Mutating a minibinder against a Pif1-like 2B domain protein, one step at a time

The target is the DNA helicase Pif1-like 2B domain-containing protein from the orb-weaving spider Araneus ventricosus, and the sequence used here may be one domain of it.

Target sequence: MIPATLIEYRSFDTVVDADEAVNLPPEFLKSLDRAALPTHRLTLKTGCPIILLRNLYPTKLCNGTRLYVRKTLSIVIETTILTGKGKGETVVIPQIPLMPMDLPFNFKRLQLLVRLAFPITINKS

Starting minibinder, 88 residues: SFIMKKIEKYVEIIKKILGIEDLEYIVKETIDENGNPMYIVYAIDKDTGEIVSAIVVQELEKYYNFAIPFAKDGVVYIFNLYYPKENQ

Structure prediction before any mutation:
């Protein structure tokens, strides 16, 4: 089975300090929109070109590595490396906890640390 | 080790929740964006070859952090756990 449909990967956000959790409702965390923060709602499909936003396995999988999506699974994506030393290799990328350091509170976002690499997406801003 | 014992525990819990007879897991070691040790653990249904969980463990300054997602009936669930590193 080779699905061609769009699959949405939602982030899971957690407040690191329990004392602050009362003041940081989920709706607020979901609304955070920052350039280096992976989006809360990430929509992908098989064949999409994507760009890695963080180092996962230095040397082959670094920030800026280009990949394409082979399979969209429930909790991981299967990808092929398009650039660099690992070109042509298949790798599985999970959702990874990211802790943004530029906020006045500590929270983690568990998400795929990738973005779509569509040139036309730039025209929408 | 502490990390491996916890991974084994949660793999067994996931196995029971999903009704899977046999799971294997593979551990890959790396570092996170801040240089902290990070362990990515793929839990695989041995019969289908499908990945049913991708556990991420971070060894932070004061805590071990475990993020343990799994999917059931199209819904993703997360165990998100913090264990203090004080071993006294």
């Amino acid at each position: 089975m080779i699905p061609a449909t769009l699959i949405e990967y939602r982030s899971f956000d957690t407040v690191v300090d329990a004392d602050e959790a009362v003041n940081l409702p989920p709706e607020f965390l979901k609304s955070l929109d920052r350039a280096a923060l992976p989006t809360h709602r990430l929509t992908l499909k098989t064949g999409c070109p994507i760009i890695l936003l963080r180092n996962l396995y230095p040397t082959k999988l670094c920030n800026g590595t280009r990949l394409y999506v082979r399979k969209t699974l429930s909790i991981v994506i299967e990808t092929t490396i398009l650039t660099g030393k690992g070109k042509g290799e298949t790798v599985v990328i999970p959702q990874i906890p990211l802790m943004p350091m530029d906020l006045p509170f500590n929270f983690k976002r568990l998400q795929l640390l990738v973005r779509l690499a569509f040139p036309i997406t730039i025209n929408k801003s | 080790s502490f990390i491996m014992k916890k991974i084994e525990k949660y793999v067994e819990i996931i196995k029971k929740i999903l009704g899977i007879e046999d799971l294997e897991y593979i551990v890959k070691e790396t570092i996170d964006e801040n240089g902290n040790p990070m362990y990515i653990v793929y839990a695989i249904d041995k019969d289908t070859g499908e990945i049913v969980s991708a556990i991420v463990v971070q060894e932070l300054e004061k805590y071990y952090n475990f993020a343990i997602p799994f999917a059931k009936d199209g819904v993703v669930y997360i165990f998100n756990l913090y264990y203090p590193k004080e071993n006294q």

Every structure and every binding outcome below is a computer prediction, scored on modelled interfaces, and none of it has been measured.

The first mutant changes tyrosine 42 to glutamate. Relative to the starting design, which serves as the baseline, it is predicted to bind much worse, so the baseline stays. Tyr42 sits in the binder's second strand, where it packs against the target's Val92 and Pro94 and hydrogen-bonds to the backbone of Val92. With Glu42, the model no longer settles on a trustworthy placement, so there are no new contacts to read. A likely reason is that a negative charge is a poor substitute for an aromatic ring beside valine and proline.

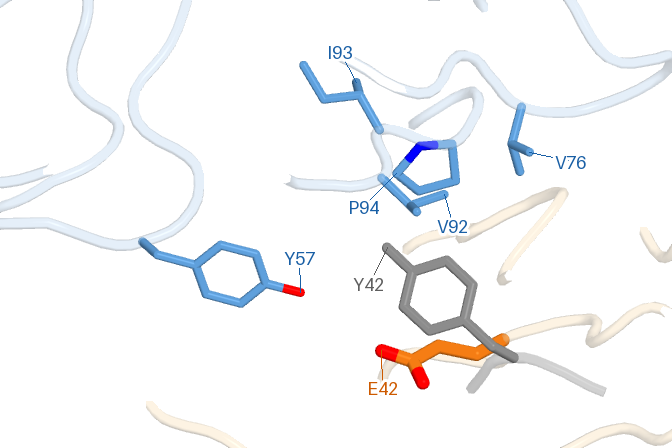
Tyrosine 42 to glutamate, laid onto the earlier design's pose, with the old side chain in gray, the new one in orange and target residues including Val92 and Pro94 in blue. Only one of the repeated predictions is pictured each time, with dashes for its possible hydrogen bonds; the text follows the consensus of the predictions, so the two can differ.

The next mutant changes tyrosine 82 to isoleucine. The binding outcome for this mutation, with the baseline as the point of comparison, is a predicted gain, and the mutant becomes the new baseline. Tyr82, in the fifth strand, packs on the target's Lys108. Ile82 only grazes Lys108 and Val16. Elsewhere, the binder's Val56 picks up the target's Pro94 while Tyr42 lets go of it. These small exchanges don't really explain the improvement; all they suggest is that the tyrosine's contact with Lys108 was dispensable.

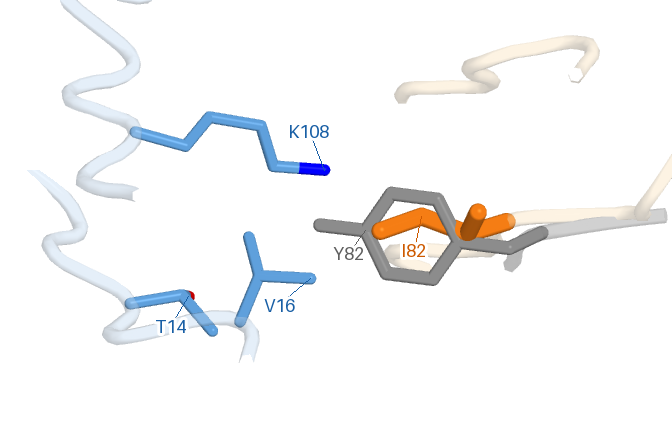
Tyrosine 82 to isoleucine, shown with the target's Thr14, Val16 and Lys108.

Now glutamine 58 goes to glutamate. In this binder, the mutation is predicted to reduce binding sharply, and the baseline is unchanged. Gln58 lies in the third strand and packs on the target's Pro97. The mutant's pose is too uncertain to show what Glu58 would touch instead. Swapping a neutral side chain for a charged one of similar size may cost too much here if the charge finds no partner, but without a reliable pose that remains a guess.

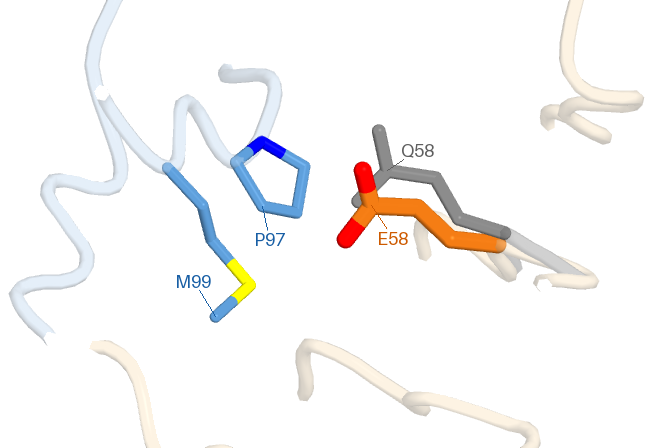
Glutamine 58 to glutamate, laid onto the earlier design's pose, with the target's Pro97 and Met99.

Two residues away in the same strand, valine 56 is changed to leucine. Relative to the baseline, this mutant is predicted to bind much worse, and it is set aside. Val56 packs against a nonpolar patch of the target made of Pro94, Ile96 and Pro97. Leucine is just as greasy but slightly larger, and the modelled interface loses its definition. Since the chemistry barely changes, size and shape are the likelier problem: the space around Val56 may be too tight for leucine.

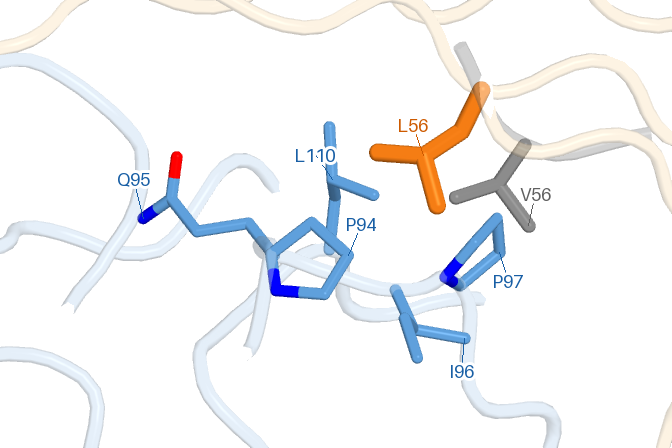
Valine 56 to leucine, with the target's Pro94, Gln95, Ile96, Pro97 and Leu110.

Back at position 42, tyrosine is changed to glutamine. The predicted outcome, with the baseline as the point of comparison, is a large loss, and the baseline stands. In this baseline Tyr42 still packs on the target's Val92 and hydrogen-bonds to its backbone. Glutamine can hydrogen-bond too, and it carries no charge, yet its pose is as unreliable as glutamate's was. Charge is therefore unlikely to be the whole story, and the missing aromatic ring becomes a stronger suspect.

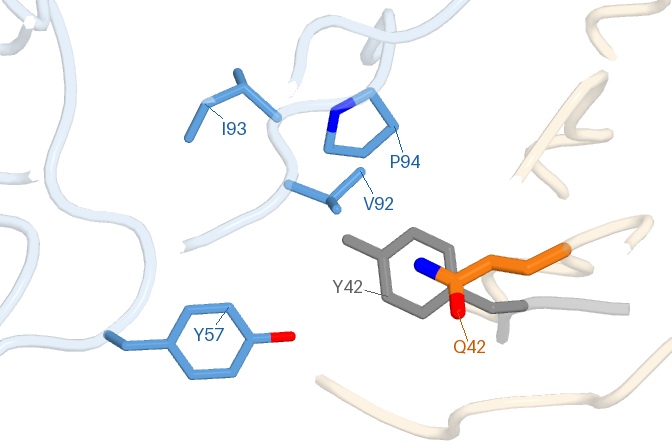
Tyrosine 42 to glutamine, with the target's Tyr57, Val92, Ile93 and Pro94.

The next mutant carries two mutations together: glutamine 58 to glutamate and proline 69 to threonine. In this binder, the pair is predicted to boost binding, and it becomes the new baseline. Glu58 keeps the contact with the target's Pro97 and adds a salt bridge to Lys108, a sensible match of opposite charges. Thr69, in the fourth strand, packs on Ile75 just as Pro69 did. Tyr42 regains Pro94, Val56 loses it, and the binder's Asn65 gives up its hydrogen bond and packing with Lys108. Glutamate 58 alone fared badly on this same background, so it can't take the credit by itself. Threonine 69 was not tested alone, so its share is unknown.

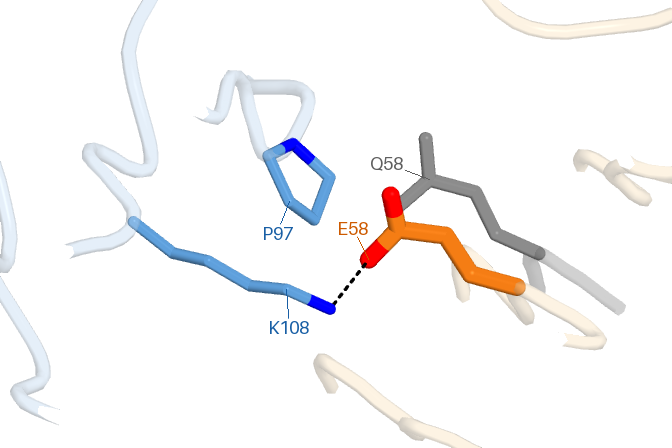
Glutamine 58 to glutamate, from the mutant that also carries threonine 69, with the target's Pro97 and Lys108.

Glutamate 58 is now changed to proline. Relative to the new baseline, this mutant is predicted to bind much worse, and it is not kept. Pro58 still packs on the target's Pro97, but the salt bridge to Lys108 is gone. Two contacts appear elsewhere, from the binder's Ile31 to the target's Pro58 and from Val56 to Pro94, and they don't seem to make up for it. Losing the charge pairing is the plainest explanation.

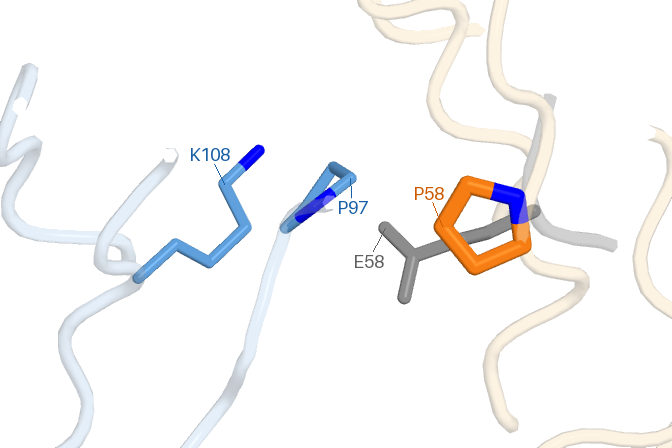
Glutamate 58 to proline, with the target's Pro97 and Lys108.

Valine 56 is tested again, this time as glutamine. The outcome, measured against the baseline, is predicted to be a large loss, and the baseline holds. Val56 currently packs on the target's Ile96 and Pro97. With Gln56 the model again gives no dependable arrangement. Glutamine is both larger and more polar than valine, and either property could hurt on this nonpolar surface. Together with the leucine result, it suggests that the position has little room for change.

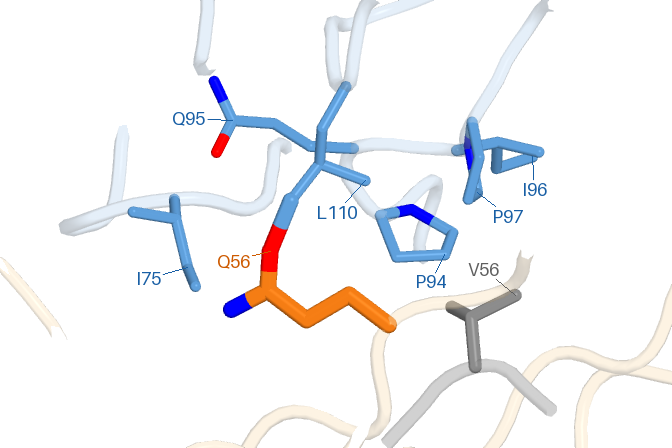
Valine 56 to glutamine, with target residues including Pro94, Ile96 and Pro97.

Another double mutant follows: glutamate 58 to isoleucine with leucine 60 to arginine. In this binder, the pair is predicted to reduce binding, and the baseline stays. Ile58 holds on to the target's Pro97 but loses the salt bridge to Lys108. Leu60, in a loop, had only brushed Lys108, and Arg60 makes no lasting contact with the target at all. Met38 also drops its packing on Ile96. The pair removes a negative charge and adds a positive one near a lysine, which probably doesn't help, though the two effects can't be separated here.

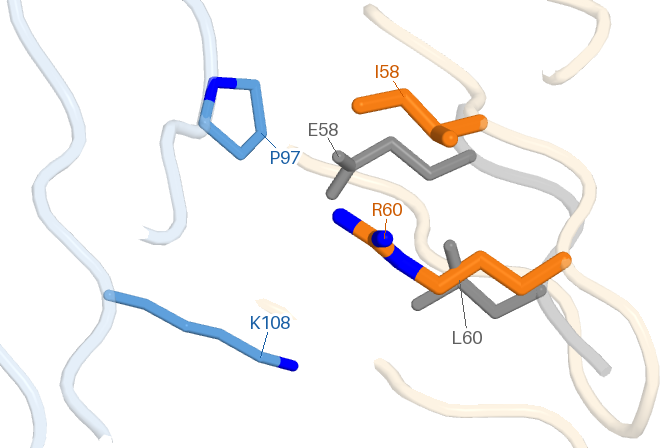
Glutamate 58 to isoleucine and leucine 60 to arginine, with the target's Pro97 and Lys108.

Phenylalanine 70, in the fourth strand, is changed to leucine. Relative to the baseline, this mutant is predicted to bind much worse, and it goes no further. The interface offers little explanation: Phe70 makes only a faint contact with the target's Ile75, and Leu70 does the same. Leucine is smaller and has no aromatic ring, so the harm may lie in how the binder itself packs, but the target contacts can't confirm that.

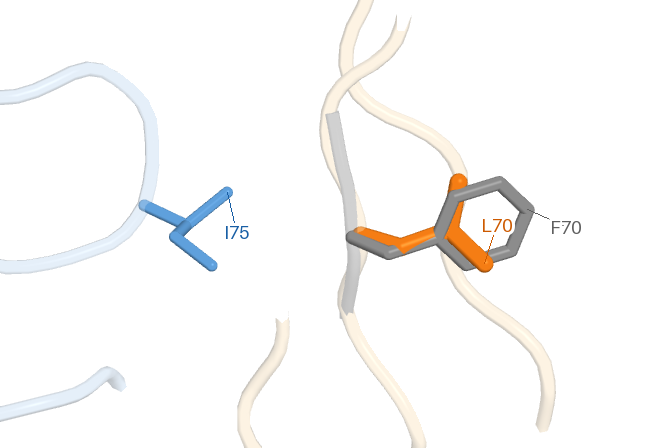
Phenylalanine 70 to leucine, with the target's Ile75.

Isoleucine 78, in the fifth strand, is changed to proline. The binding outcome, compared with the baseline, is a predicted gain, and this mutant becomes the new baseline. Ile78 packs on the target's Phe12 and Leu110, while Pro78 keeps only Phe12. In exchange, the binder's Tyr63 and Asn65 both now pack on Lys108. Proline is often awkward in a strand, so the result is a little surprising. The new contacts at Lys108 may be what pays for the lost one at Leu110.

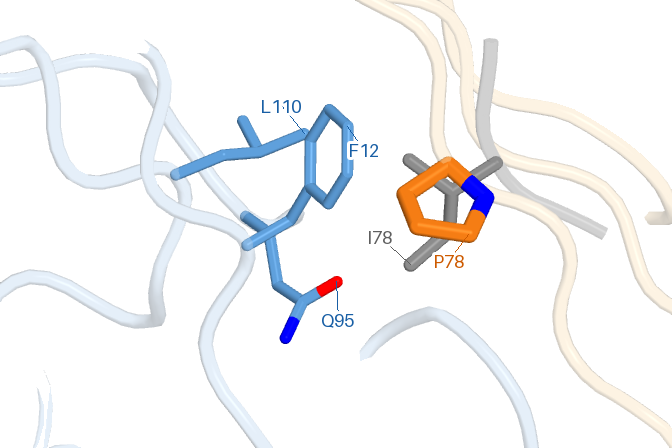
Isoleucine 78 to proline, with the target's Phe12, Gln95 and Leu110.

The same position is then changed from proline to glutamate. In this binder, the mutation is predicted to reduce binding, so proline 78 remains. Glu78 packs on Phe12 and also reaches Leu110, which looks like more contact rather than less. Meanwhile, the binder's Ala54 loses its packing on the target's Pro94. A charged side chain set against phenylalanine and leucine is probably a poor match, however many residues it touches.

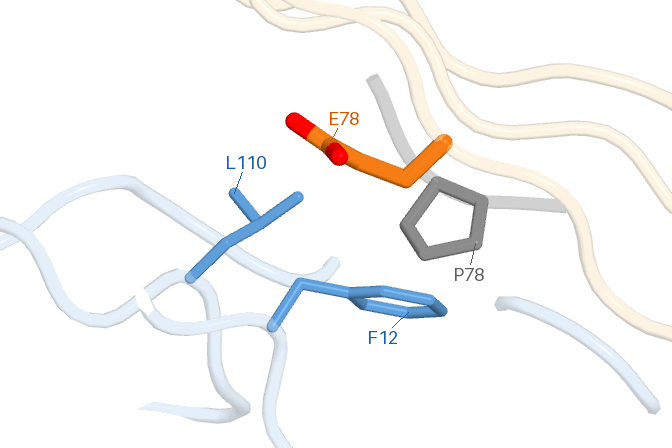
Proline 78 to glutamate, with the target's Phe12 and Leu110.

Alanine 67, in the fourth strand, is changed to isoleucine. Relative to the baseline, this mutant is predicted to bind worse, and it is dropped. Both side chains pack on the target's Pro97 and Leu110, so the local contacts look the same. The losses are elsewhere: Ala54 leaves Pro94, Val56 leaves Ile96 and Tyr63 leaves Lys108, with only a new contact from Val76 to Phe12 in return. The likely reading is that the bulkier isoleucine disturbs a close fit around it.

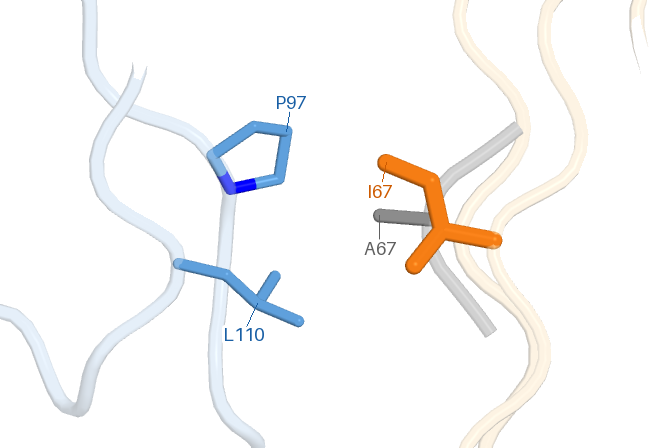
Alanine 67 to isoleucine, with the target's Pro97 and Leu110.

Asparagine 80, in the fifth strand, is changed to isoleucine. The predicted outcome, against the baseline, is a large loss, and asparagine stays. Asn80 packs on the target's Thr14 and hydrogen-bonds to it. Ile80 has no polar group in its side chain to replace that bond, and its modelled position can't be trusted. Losing the polar partner for Thr14 is the simplest explanation.

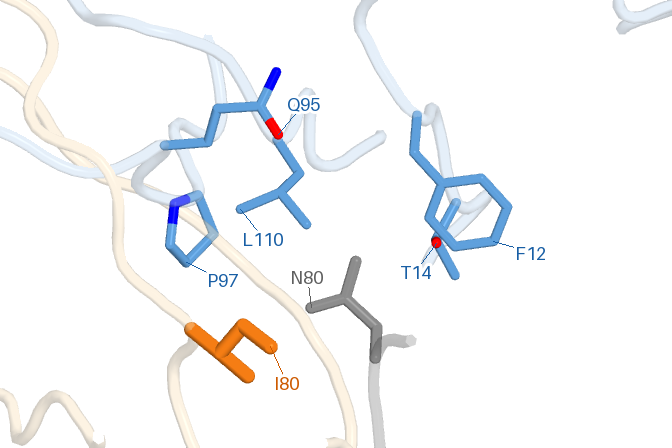
Asparagine 80 to isoleucine, laid onto the earlier design's pose, with target residues including Phe12, Thr14 and Leu110.

Tyrosine 42 comes up again, now changed to lysine. In this binder, the mutation is predicted to reduce binding, and the baseline is kept. Lys42 still packs on the target's Val92, but it loses Pro94 and the hydrogen bond to Val92's backbone. A flexible, positively charged chain probably covers this nonpolar spot less well than an aromatic ring does.

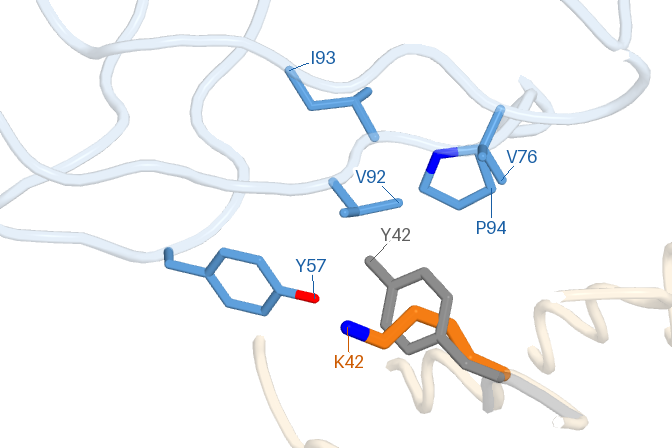
Tyrosine 42 to lysine, with target residues including Val92 and Pro94.

Threonine 69 is changed to tyrosine. Relative to the baseline, this mutant is predicted to bind much worse, and threonine stays. Judged by local contacts alone, that seems odd: Tyr69 keeps Ile75, adds packing on Gln95 and Leu110, and hydrogen-bonds to the backbone of Gln95. Val76 also gains Phe12, and Ile40 gains Ile96. But Ala54 loses Pro94 and Tyr63 loses Lys108. Tyrosine is far bulkier than threonine, and making room for it may upset the rest of the interface.

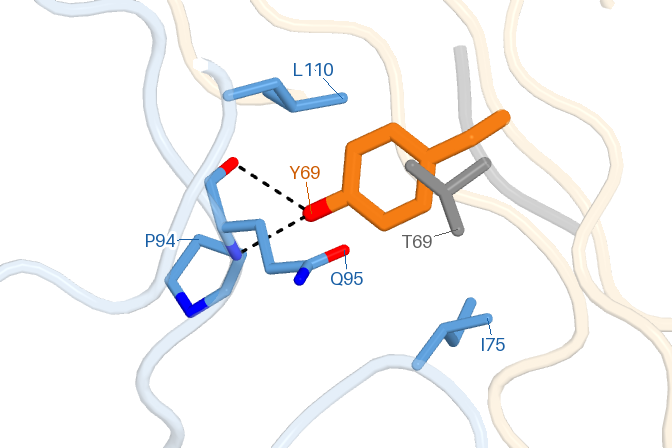
Threonine 69 to tyrosine, with the target's Ile75, Pro94, Gln95 and Leu110.

Alanine 71, also in the fourth strand, is changed to threonine. The binding outcome, compared with the baseline, is a predicted wash, so the baseline is unchanged. Ala71 lightly touches the target's Ser74 and Ile75, whereas Thr71 packs properly on Ser74, as Val76 now does too. The change is small and sits among minor contacts, which fits a neutral result.

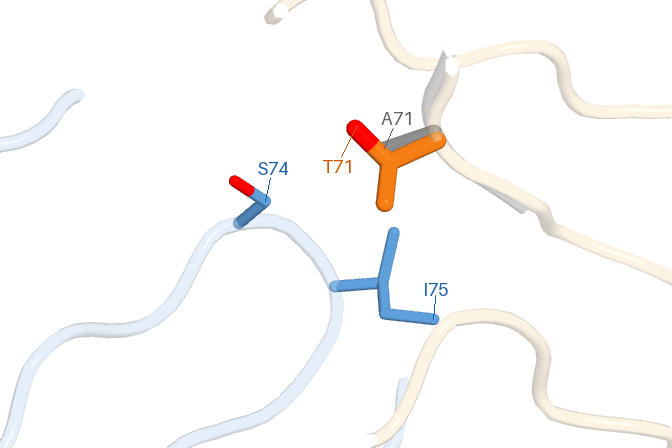
Alanine 71 to threonine, with the target's Ser74 and Ile75.

Asparagine 80 is changed once more, to glutamine. In this binder, the mutation is predicted to boost binding, and the mutant becomes the new baseline. Gln80 keeps the hydrogen bond to the target's Thr14 and adds others to the backbones of Phe12 and Lys108, while also packing on Phe12, Thr14 and Leu110. The only loss is Asn65's packing on Lys108. Glutamine has the same polar group as asparagine on a longer chain, which probably lets it reach more partners.

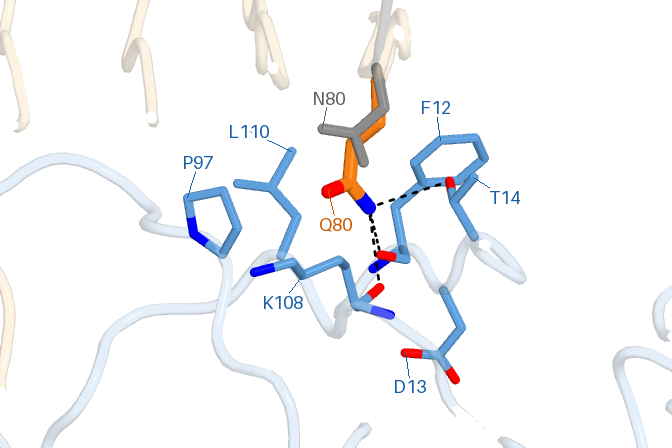
Asparagine 80 to glutamine, with target residues including Phe12, Thr14, Lys108 and Leu110.

Tyrosine 42 is changed to phenylalanine. Relative to the baseline, this mutant is predicted to bind about the same, and tyrosine is retained. Phe42 gives up hydrogen bonds to the target's Tyr57 and to the backbone of Val92. It keeps packing on Val92 and Pro94 and adds Val76, while the binder's Ile51 loses Val92. The aromatic ring remains and only the hydroxyl goes, so the ring probably matters more here than the hydrogen bonds.

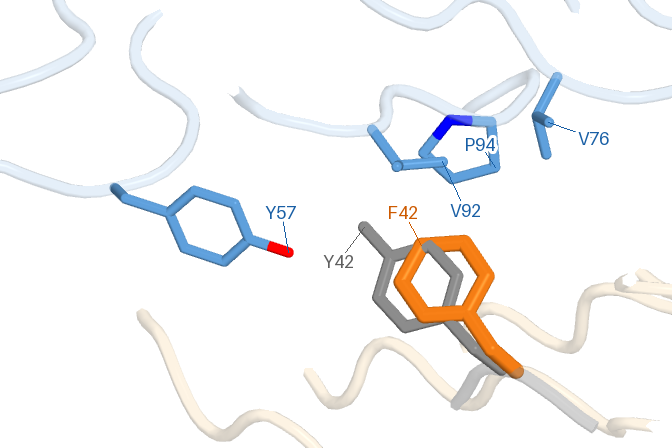
Tyrosine 42 to phenylalanine, with the target's Tyr57, Val76, Val92 and Pro94.

With all the mutants compared, the best design is the one carrying glutamine 80. It differs from the start by five mutations: glutamate 58, threonine 69, proline 78, glutamine 80 and isoleucine 82. It is predicted to bind far better than the starting design, through a confidently modelled interface.

Final design: SFIMKKIEKYVEIIKKILGIEDLEYIVKETIDENGNPMYIVYAIDKDTGEIVSAIVVEELEKYYNFAITFAKDGVVYPFQLIYPKENQ

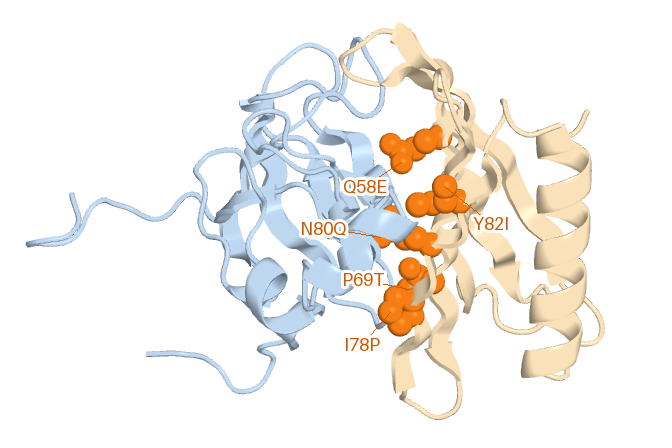
The whole final complex, with the target in pale blue, the binder in pale orange and the side chains that differ from the start shown as orange spheres.

What does this target want from a binder? At position 42, the predictions favor an aromatic side chain against Val92 and Pro94. Tyrosine and phenylalanine come out level, while glutamate, glutamine and lysine are all predicted to lose binding. Position 56 favors a compact, nonpolar valine facing Ile96 and Pro97, since leucine and glutamine are both predicted to cost a great deal.

At position 58, glutamate can pair with the target's Lys108, but its predicted benefit appeared only alongside threonine 69. Once it was in place, proline was predicted to be much worse, and isoleucine worse too, though the latter came with arginine 60. Position 80 favors a polar side chain long enough to reach Phe12, Thr14 and Lys108: in the predictions glutamine beats asparagine, and isoleucine falls far behind. Position 78, beside Phe12, favors proline over both isoleucine and glutamate.

Smaller residues look best at positions 67 and 69, where isoleucine and tyrosine are predicted to cost binding despite keeping or adding local contacts. Phenylalanine 70 is best kept over leucine even though it hardly meets the target, and position 71 tolerates either alanine or threonine. At position 82, isoleucine is preferred to tyrosine, for reasons the contacts leave unclear. Lys28, Thr30 and Glu33 also touch the target, around Arg54 to Tyr57, but no mutant tested them.

The things to avoid, by these predictions, are polar or charged replacements for Tyr42 and Val56 on the target's nonpolar patch, a charge against Phe12 at position 78, and extra bulk where the fit is already close. A new local contact is not enough by itself: glutamate 78 and tyrosine 69 each gained one and were still predicted to bind worse.